# Designing a nanobody against a MoaD/ThiS family protein

The target is a MoaD/ThiS family protein: MPIHVKLFGDLRKKVDETISGTASLRLNVDDPEIERISDFLKKFNIGENEVYHIFVNTRYAGLTKKVKDGDKVSLFPANMSVLYKWYFKREENE

The starting nanobody, numbered sequentially along its chain: QVQLQESGGGLVQPGGSLRLSCAASGTTFYLGRAGWYRQAPGKERELVASIYDGRYDFYAESVEGRFTISRDNVKNTLYLQMNSLKPEDTAMYYCRDKETDSWGQGTQVTVSS

Computed backbone of the complex, before any changes:
């Protein structure tokens, strides 16, 4: 089971320069060399200053957060607003 | 140089399925970074799905869960399995090898309601 990554905003263009529009880019990552968020950033040449919000399994995270198969990661650029409550409403699973 | 030929397009009803193929030929074939793009009339070409190093699959949000990209290294062929097709999926579909920045000529997919 891979790591599931969503890239938002201009971060998507680091993966594919032809991307336009506003929808997220969805990635399945099956690469054992990716152990932390920073490893993913390095792989796609994403500068640490280009990522402002990182979420792992609906929780806010940092660059050194360890990731494993099945984790859900969202990466937002510095110039994009995020409504934390709206984005993570599933946190309250009954 | 890599030469790319798409096939498998056609006319299909909403909810139907199609499988696109992209045959690659040349002196060296390795679709390590390759993808499918589409262009509807009057719109910009957009990414549909791609692979990178055999360890990463990328999908546009609009097709996630419905389309699957894959490759067959023996046949040097990239595939796009398209399920649950919708009229908005109607477009010319292109294969691209990112290693050589090569494009095929396209195959038409038409989903008629």

All structures and outcomes here are a model's predictions, unverified by experiment.

## Ala34 to Met

Does replacing the binder's Ala34 with Met strengthen or weaken the predicted complex? It weakens it. Neither residue at this CDR1 position keeps a steady hold on the target, so the contacts do not explain the loss. Ala34 stays.

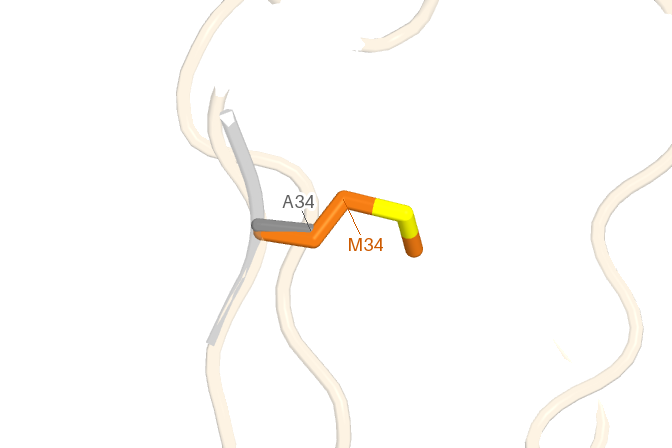
Ala34 to Met, with no target residue near enough to draw; close-ups show old side chains gray, new ones orange and target residues blue. Only one of the repeated predictions is pictured each time, with dashes for its possible hydrogen bonds; the text counts only contacts that most of the models share.

## Phe58 to Gly

With Phe58 to Gly in CDR2, is the binder expected to retain less affinity than the working design? Yes, it retains less. The ring lies against the target's hydrophobic Val15, Leu25, Leu27 and Phe44, whereas glycine only grazes Arg26 and Leu27. The binder's Glu61 also loses its salt bridge to the target's Arg26. Removing the side chain probably leaves the hydrophobic patch uncovered, and Phe58 is kept.

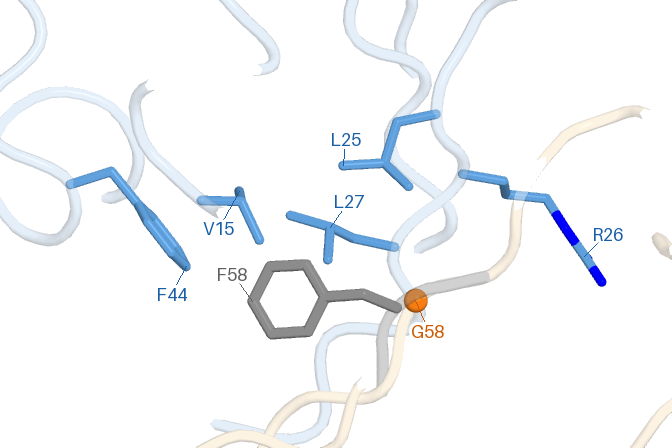
Phe58 to Gly, with the target's Val15, Leu25, Arg26, Leu27 and Phe44.

## Tyr56 to Phe and Tyr59 to Val

Would you expect Tyr56 to Phe and Tyr59 to Val, both in CDR2, to help the binder engage the target? No, they should hinder it greatly. In the working design, Tyr56 nestles among the target's Val29, Asp31, Lys43 and Phe44 and hydrogen bonds to Asp31, while Tyr59 pairs its backbone with the target's Arg26. The model cannot place the variant reliably, and the blame cannot be divided. Both tyrosines stay.

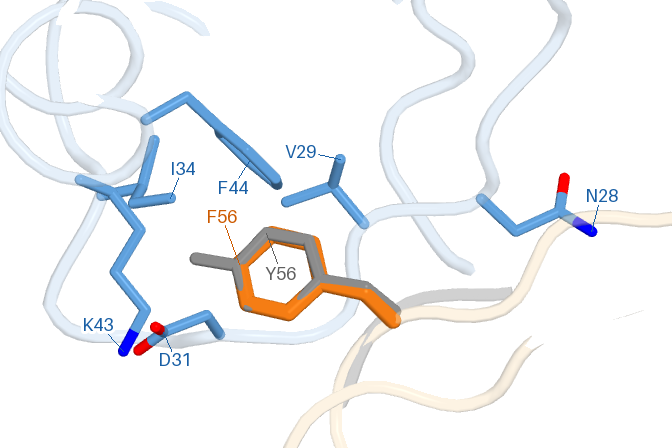
Tyr56 to Phe, with the target's Asn28, Val29, Asp31, Ile34, Lys43 and Phe44.

## Asp57 to Glu

After Asp57 to Glu in the binder's CDR2, does predicted binding go down? No, it goes up. Both residues make a backbone hydrogen bond with Asn28 on a target strand, and only aspartate also rests against it. No new contact explains the gain, though glutamate generally suits an extended backbone better and may favor this pairing. Glu57 joins the working design.

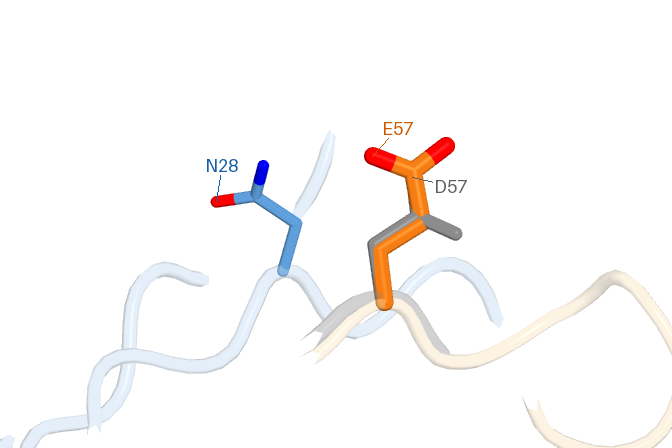
Asp57 to Glu, with the target's Asn28.

## Tyr56 to Arg and Arg96 to His

Do Tyr56 to Arg and Arg96 to His together enhance the binder's modelled binding? No, they reduce it sharply. The pair removes the ring beside the target's Phe44 and the CDR3 arginine that forms a salt bridge with the target's Glu17. Histidine is shorter and mostly uncharged, so either replacement could hurt. No dependable binding geometry emerges, and neither is kept.

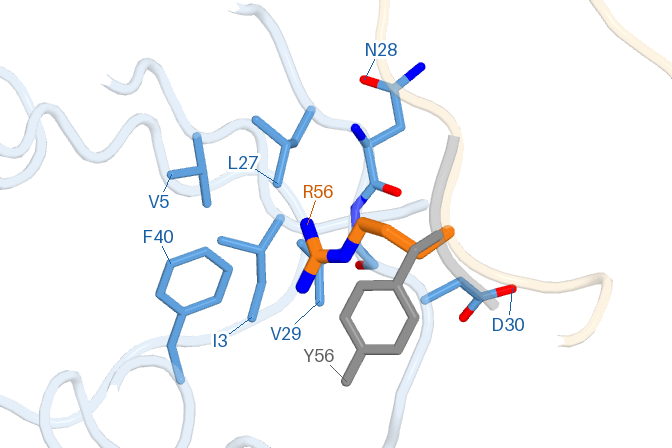
Tyr56 to Arg, laid onto the earlier design's pose, with the target's Ile3, Val5, Leu27, Asn28, Val29, Asp30 and Phe40.

## Arg96 to Leu

Does Arg96 to Leu alone strengthen or weaken the computed complex? It weakens it. Leucine cannot reproduce the salt bridge to the target's Glu17 and finds no lasting partner. The binder's Tyr37 and Tyr52 also stop leaning on the target's Asp16 and Lys43, respectively. A positive charge seems useful opposite this acidic target loop, and Arg96 remains.

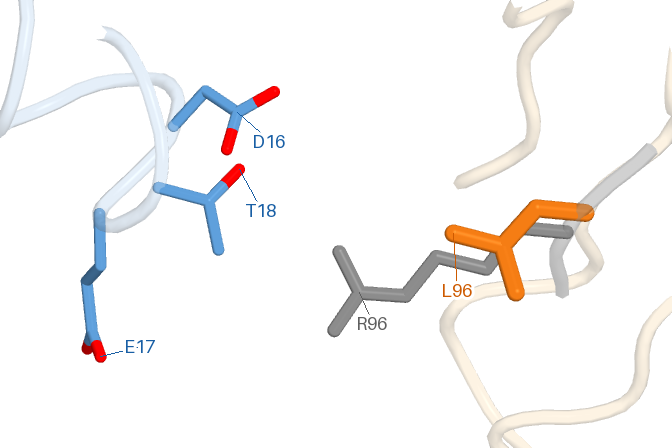
Arg96 to Leu, with the target's Asp16, Glu17 and Thr18.

## Tyr56 to Phe and Glu57 to Asp

With Tyr56 to Phe and Glu57 to Asp, is the binder predicted to retain less affinity? Yes, far less. Phenylalanine keeps tyrosine's neighbors and adds the target's Ile34, but has no hydroxyl to bond with Asp31. Asp57 keeps the backbone pairing and adds a hydrogen bond to the target's Asn28.

Restoring aspartate undoes an earlier gain, but this drop is larger than that gain, suggesting that the hydroxyl matters too. The working design is unchanged.

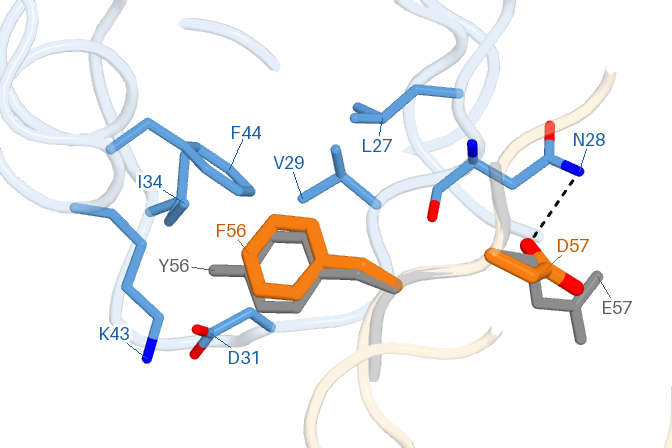
Tyr56 to Phe and Glu57 to Asp, with the target's Leu27, Asn28, Val29, Asp31, Ile34, Lys43 and Phe44.

## Tyr52 to Phe

Would you expect Tyr52 to Phe in CDR2 to help the binder engage the target? No, predicted engagement is about the same. Either ring sits against Lys43 and Phe44 on a target helix. Here the hydroxyl has no hydrogen bond to the target to lose, which may be why it is dispensable. Tyr52 stays in the working design.

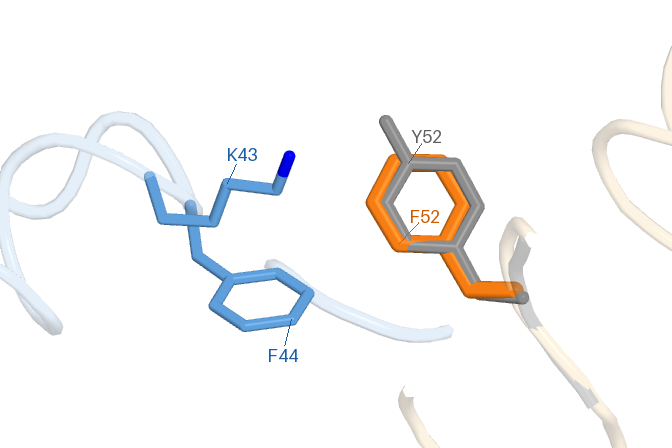
Tyr52 to Phe, with the target's Lys43 and Phe44.

## Tyr52 to Ile and Glu57 to Trp

After Tyr52 to Ile and Glu57 to Trp in the binder, does computed binding go down? No, it rises. Ile52 gives up the target's Lys43 and Phe44 and just brushes Val15. Trp57 preserves the backbone pairing with the target's Asn28, adds another hydrogen bond to it, and spreads across Pro2, Asn28 and Asp30.

Elsewhere, the binder's Arg33 bonds to the target's Val15 backbone, while its Tyr37 and Leu47 let go of the target's Asp16. Tryptophan's broad surface may help, but neither replacement is tested alone. Both are carried forward.

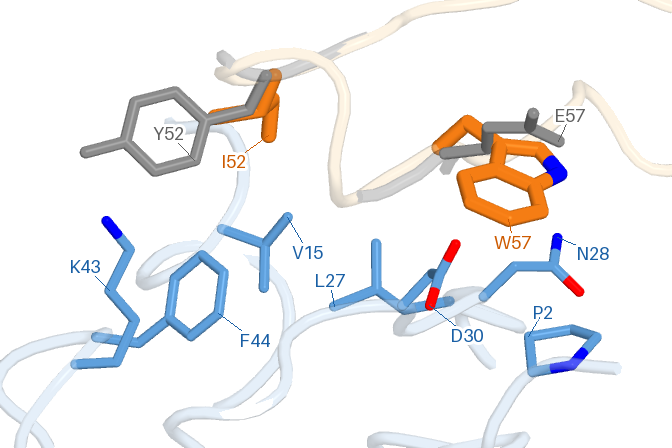
Glu57 to Trp and Tyr52 to Ile, with the target's Pro2, Val15, Leu27, Asn28, Asp30, Lys43 and Phe44.

## Tyr56 to Lys and Tyr59 to Leu

Do Tyr56 to Lys and Tyr59 to Leu enhance the binder's predicted binding? No, they cut it severely. Tyr56 now also reaches the target's Leu27, while Tyr59 only skims its Asn28. The variant has no trustworthy placement to inspect, but lysine may fit poorly among hydrophobic residues and beside the target's positive Lys43. Both replacements are dropped.

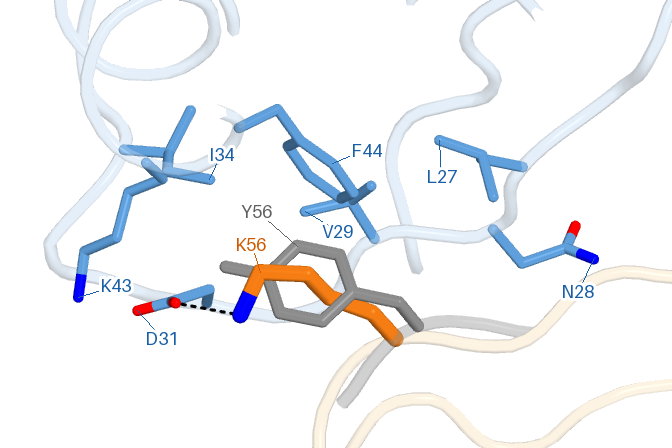
Tyr56 to Lys, with the target's Leu27, Asn28, Val29, Asp31, Ile34, Lys43 and Phe44.

## Arg55 to Gly and Tyr56 to Thr

Do Arg55 to Gly and Tyr56 to Thr in CDR2 strengthen or weaken the modelled complex? They weaken it greatly. Glycine keeps the backbone bond to the target's Asp30 but loses arginine's contact with Asp31. Threonine touches the target's Leu27 and Phe44 and hydrogen bonds to Lys43, yet misses Val29 and Asp31. Together the smaller residues abandon Asp31, a plausible cause of the loss. Neither is adopted.

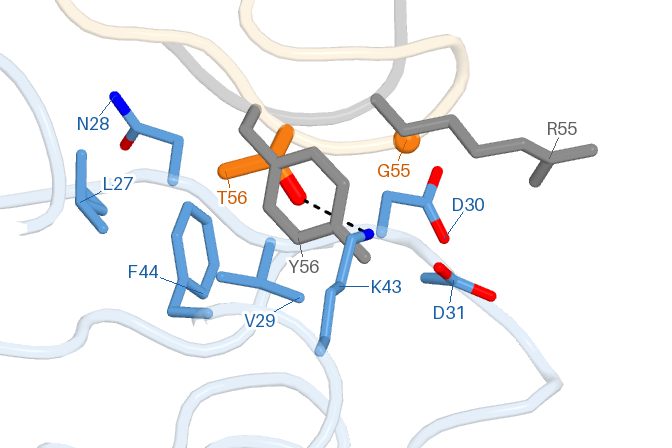
Tyr56 to Thr and Arg55 to Gly, with the target's Leu27, Asn28, Val29, Asp30, Asp31, Lys43 and Phe44.

## Tyr56 to Arg and Trp57 to His

With Tyr56 to Arg and Trp57 to His, is the binder expected to retain less affinity? Yes, much less. The pair takes away the tyrosine bonded to the target's Asp31 and shrinks the ring covering its Pro2, Asn28 and Asp30. As in the earlier trial with Arg56, the model finds no convincing arrangement. That casts suspicion on arginine without clearing histidine, and the working design stands.

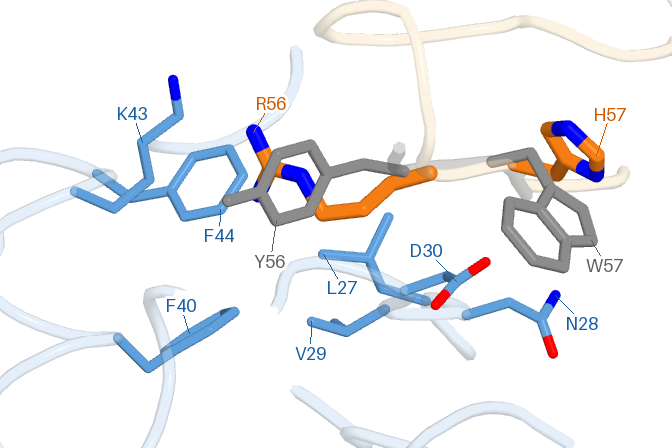
Tyr56 to Arg and Trp57 to His, laid onto the earlier design's pose, with the target's Leu27, Asn28, Val29, Asp30, Phe40, Lys43 and Phe44.

## Ser50 to His and Tyr56 to Met

Would you expect Ser50 to His and Tyr56 to Met in CDR2 to help the binder engage the target? No, they should hinder it badly. Serine lightly touches the target's Asp16, and histidine does little more, also grazing Val15. Methionine keeps the target's Leu27, Val29, Lys43 and Phe44 but loses Asp31. Hydrophobic contact alone may be insufficient at position 56, although His50 could share the blame. Both are discarded.

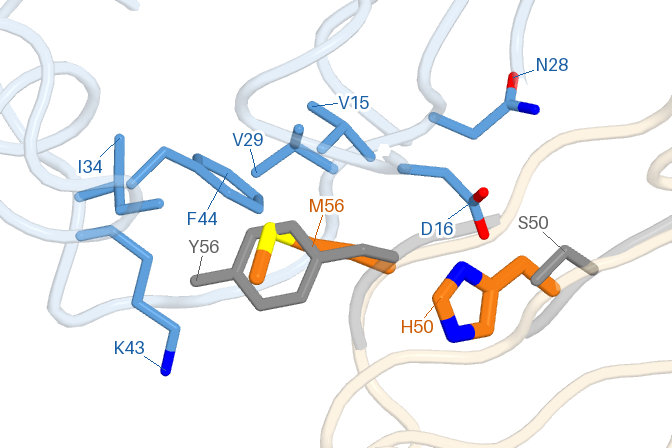
Tyr56 to Met and Ser50 to His, with the target's Val15, Asp16, Asn28, Val29, Ile34, Lys43 and Phe44.

## Arg55 to Tyr

After Arg55 to Tyr in the binder, does predicted binding go down? Yes, it falls. Tyrosine keeps the backbone bond to the target's Asp30 and the contact with Asp31, and even settles against Asp30. Extra contact evidently is not enough. Arginine's positive charge probably suits these two aspartates better, and Arg55 stays.

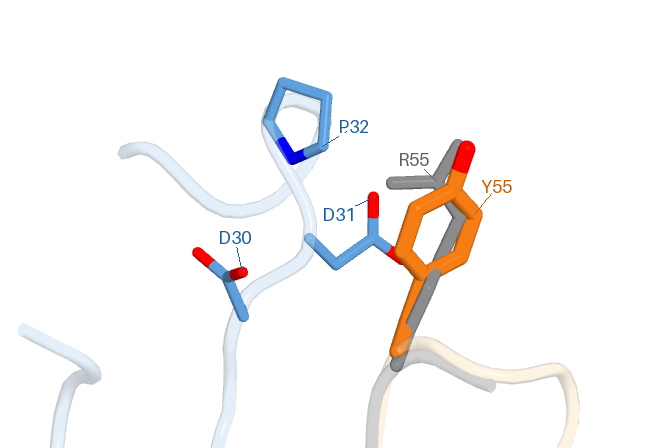
Arg55 to Tyr, with the target's Asp30, Asp31 and Pro32.

## Tyr56 to Asn and Tyr59 to His

Do Tyr56 to Asn and Tyr59 to His enhance the binder's computed binding? No, they lower it drastically. Asparagine still meets the target's Val29 and Phe44 and bonds to the Asp30 backbone, but loses Leu27, Asp31 and Lys43. His59 gives up tyrosine's faint touch on the target's Asn28. A short polar residue seems unable to stand in for Tyr56, though this pair does not isolate it. Neither is kept.

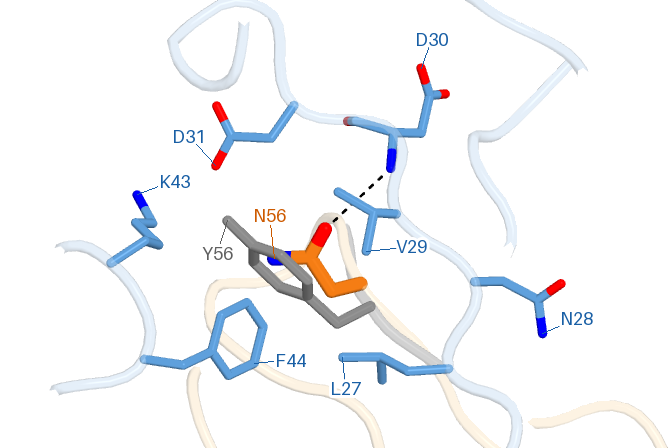
Tyr56 to Asn, with the target's Leu27, Asn28, Val29, Asp30, Asp31, Lys43 and Phe44.

## Phe58 to Val

Does Phe58 to Val in the binder strengthen or weaken the predicted complex? It strengthens it. Valine keeps the target's Val15, Leu25 and Leu27 and releases Asp16, which the binder's framework residues Tyr37 and Leu47 take up again. In exchange, the binder's Tyr56 loses the target's Leu27, and Trp57 loses Pro2 and its extra bond to Asn28.

Unlike glycine, valine still covers the hydrophobic patch, and its compact, strand-favoring shape may fit better than a ring. Val58 is carried forward.

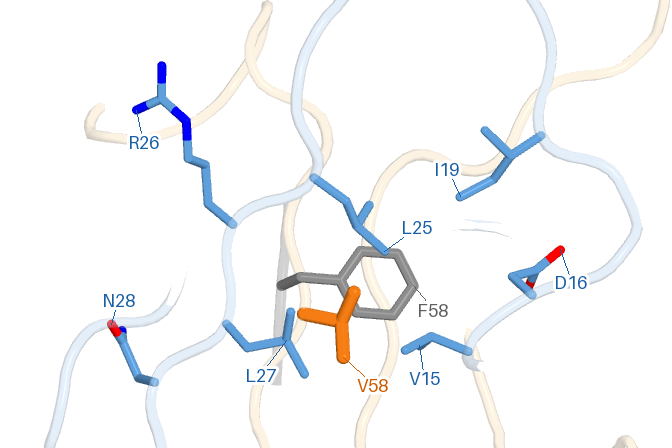
Phe58 to Val, with the target's Val15, Asp16, Ile19, Leu25, Arg26, Leu27 and Asn28.

## The resulting design

The best design carries Tyr52 to Ile, Asp57 to Trp (by way of Glu) and Phe58 to Val. It is predicted to bind far better than the start, with a confidently modelled interface.

Its sequence is: QVQLQESGGGLVQPGGSLRLSCAASGTTFYLGRAGWYRQAPGKERELVASIIDGRYWVYAESVEGRFTISRDNVKNTLYLQMNSLKPEDTAMYYCRDKETDSWGQGTQVTVSS

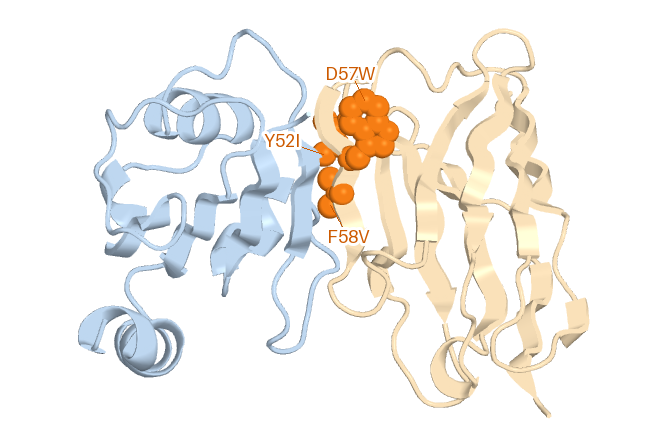
The whole final complex, with the target pale blue, the binder pale orange and the side chains that differ from the start as orange spheres.

## What this target wants

The predictions favor a CDR2 that runs along the target's strand, with binder positions 55, 57 and 59 pairing their backbones with the target's Asp30, Asn28 and Arg26. They favor tyrosine at binder position 56, its ring among the target's Val29, Lys43 and Phe44 and its hydroxyl toward Asp31. Position 58 suits a compact hydrophobic side chain facing the target's Val15, Leu25 and Leu27. Trp57 and Ile52 are favored as a pair, with Ile52 finally resting on the target's Phe44.

Complementary charges surround this core. The binder's Arg55 meets the target's Asp31, and its Arg96 and Lys98 meet Glu17. The binder's Asp53 pairs with the target's Lys43, and its Glu61 and Glu64 with Arg26, while its Tyr37 and Leu47 hold the target's Asp16. Of these, only the arginines are probed by replacement.

The predictions argue against glycine at 58, methionine at 34, and neutral residues in place of Arg55 or Arg96. Above all, they discourage replacing Tyr56: every variant lacking it fares far worse, although each also carries a second replacement.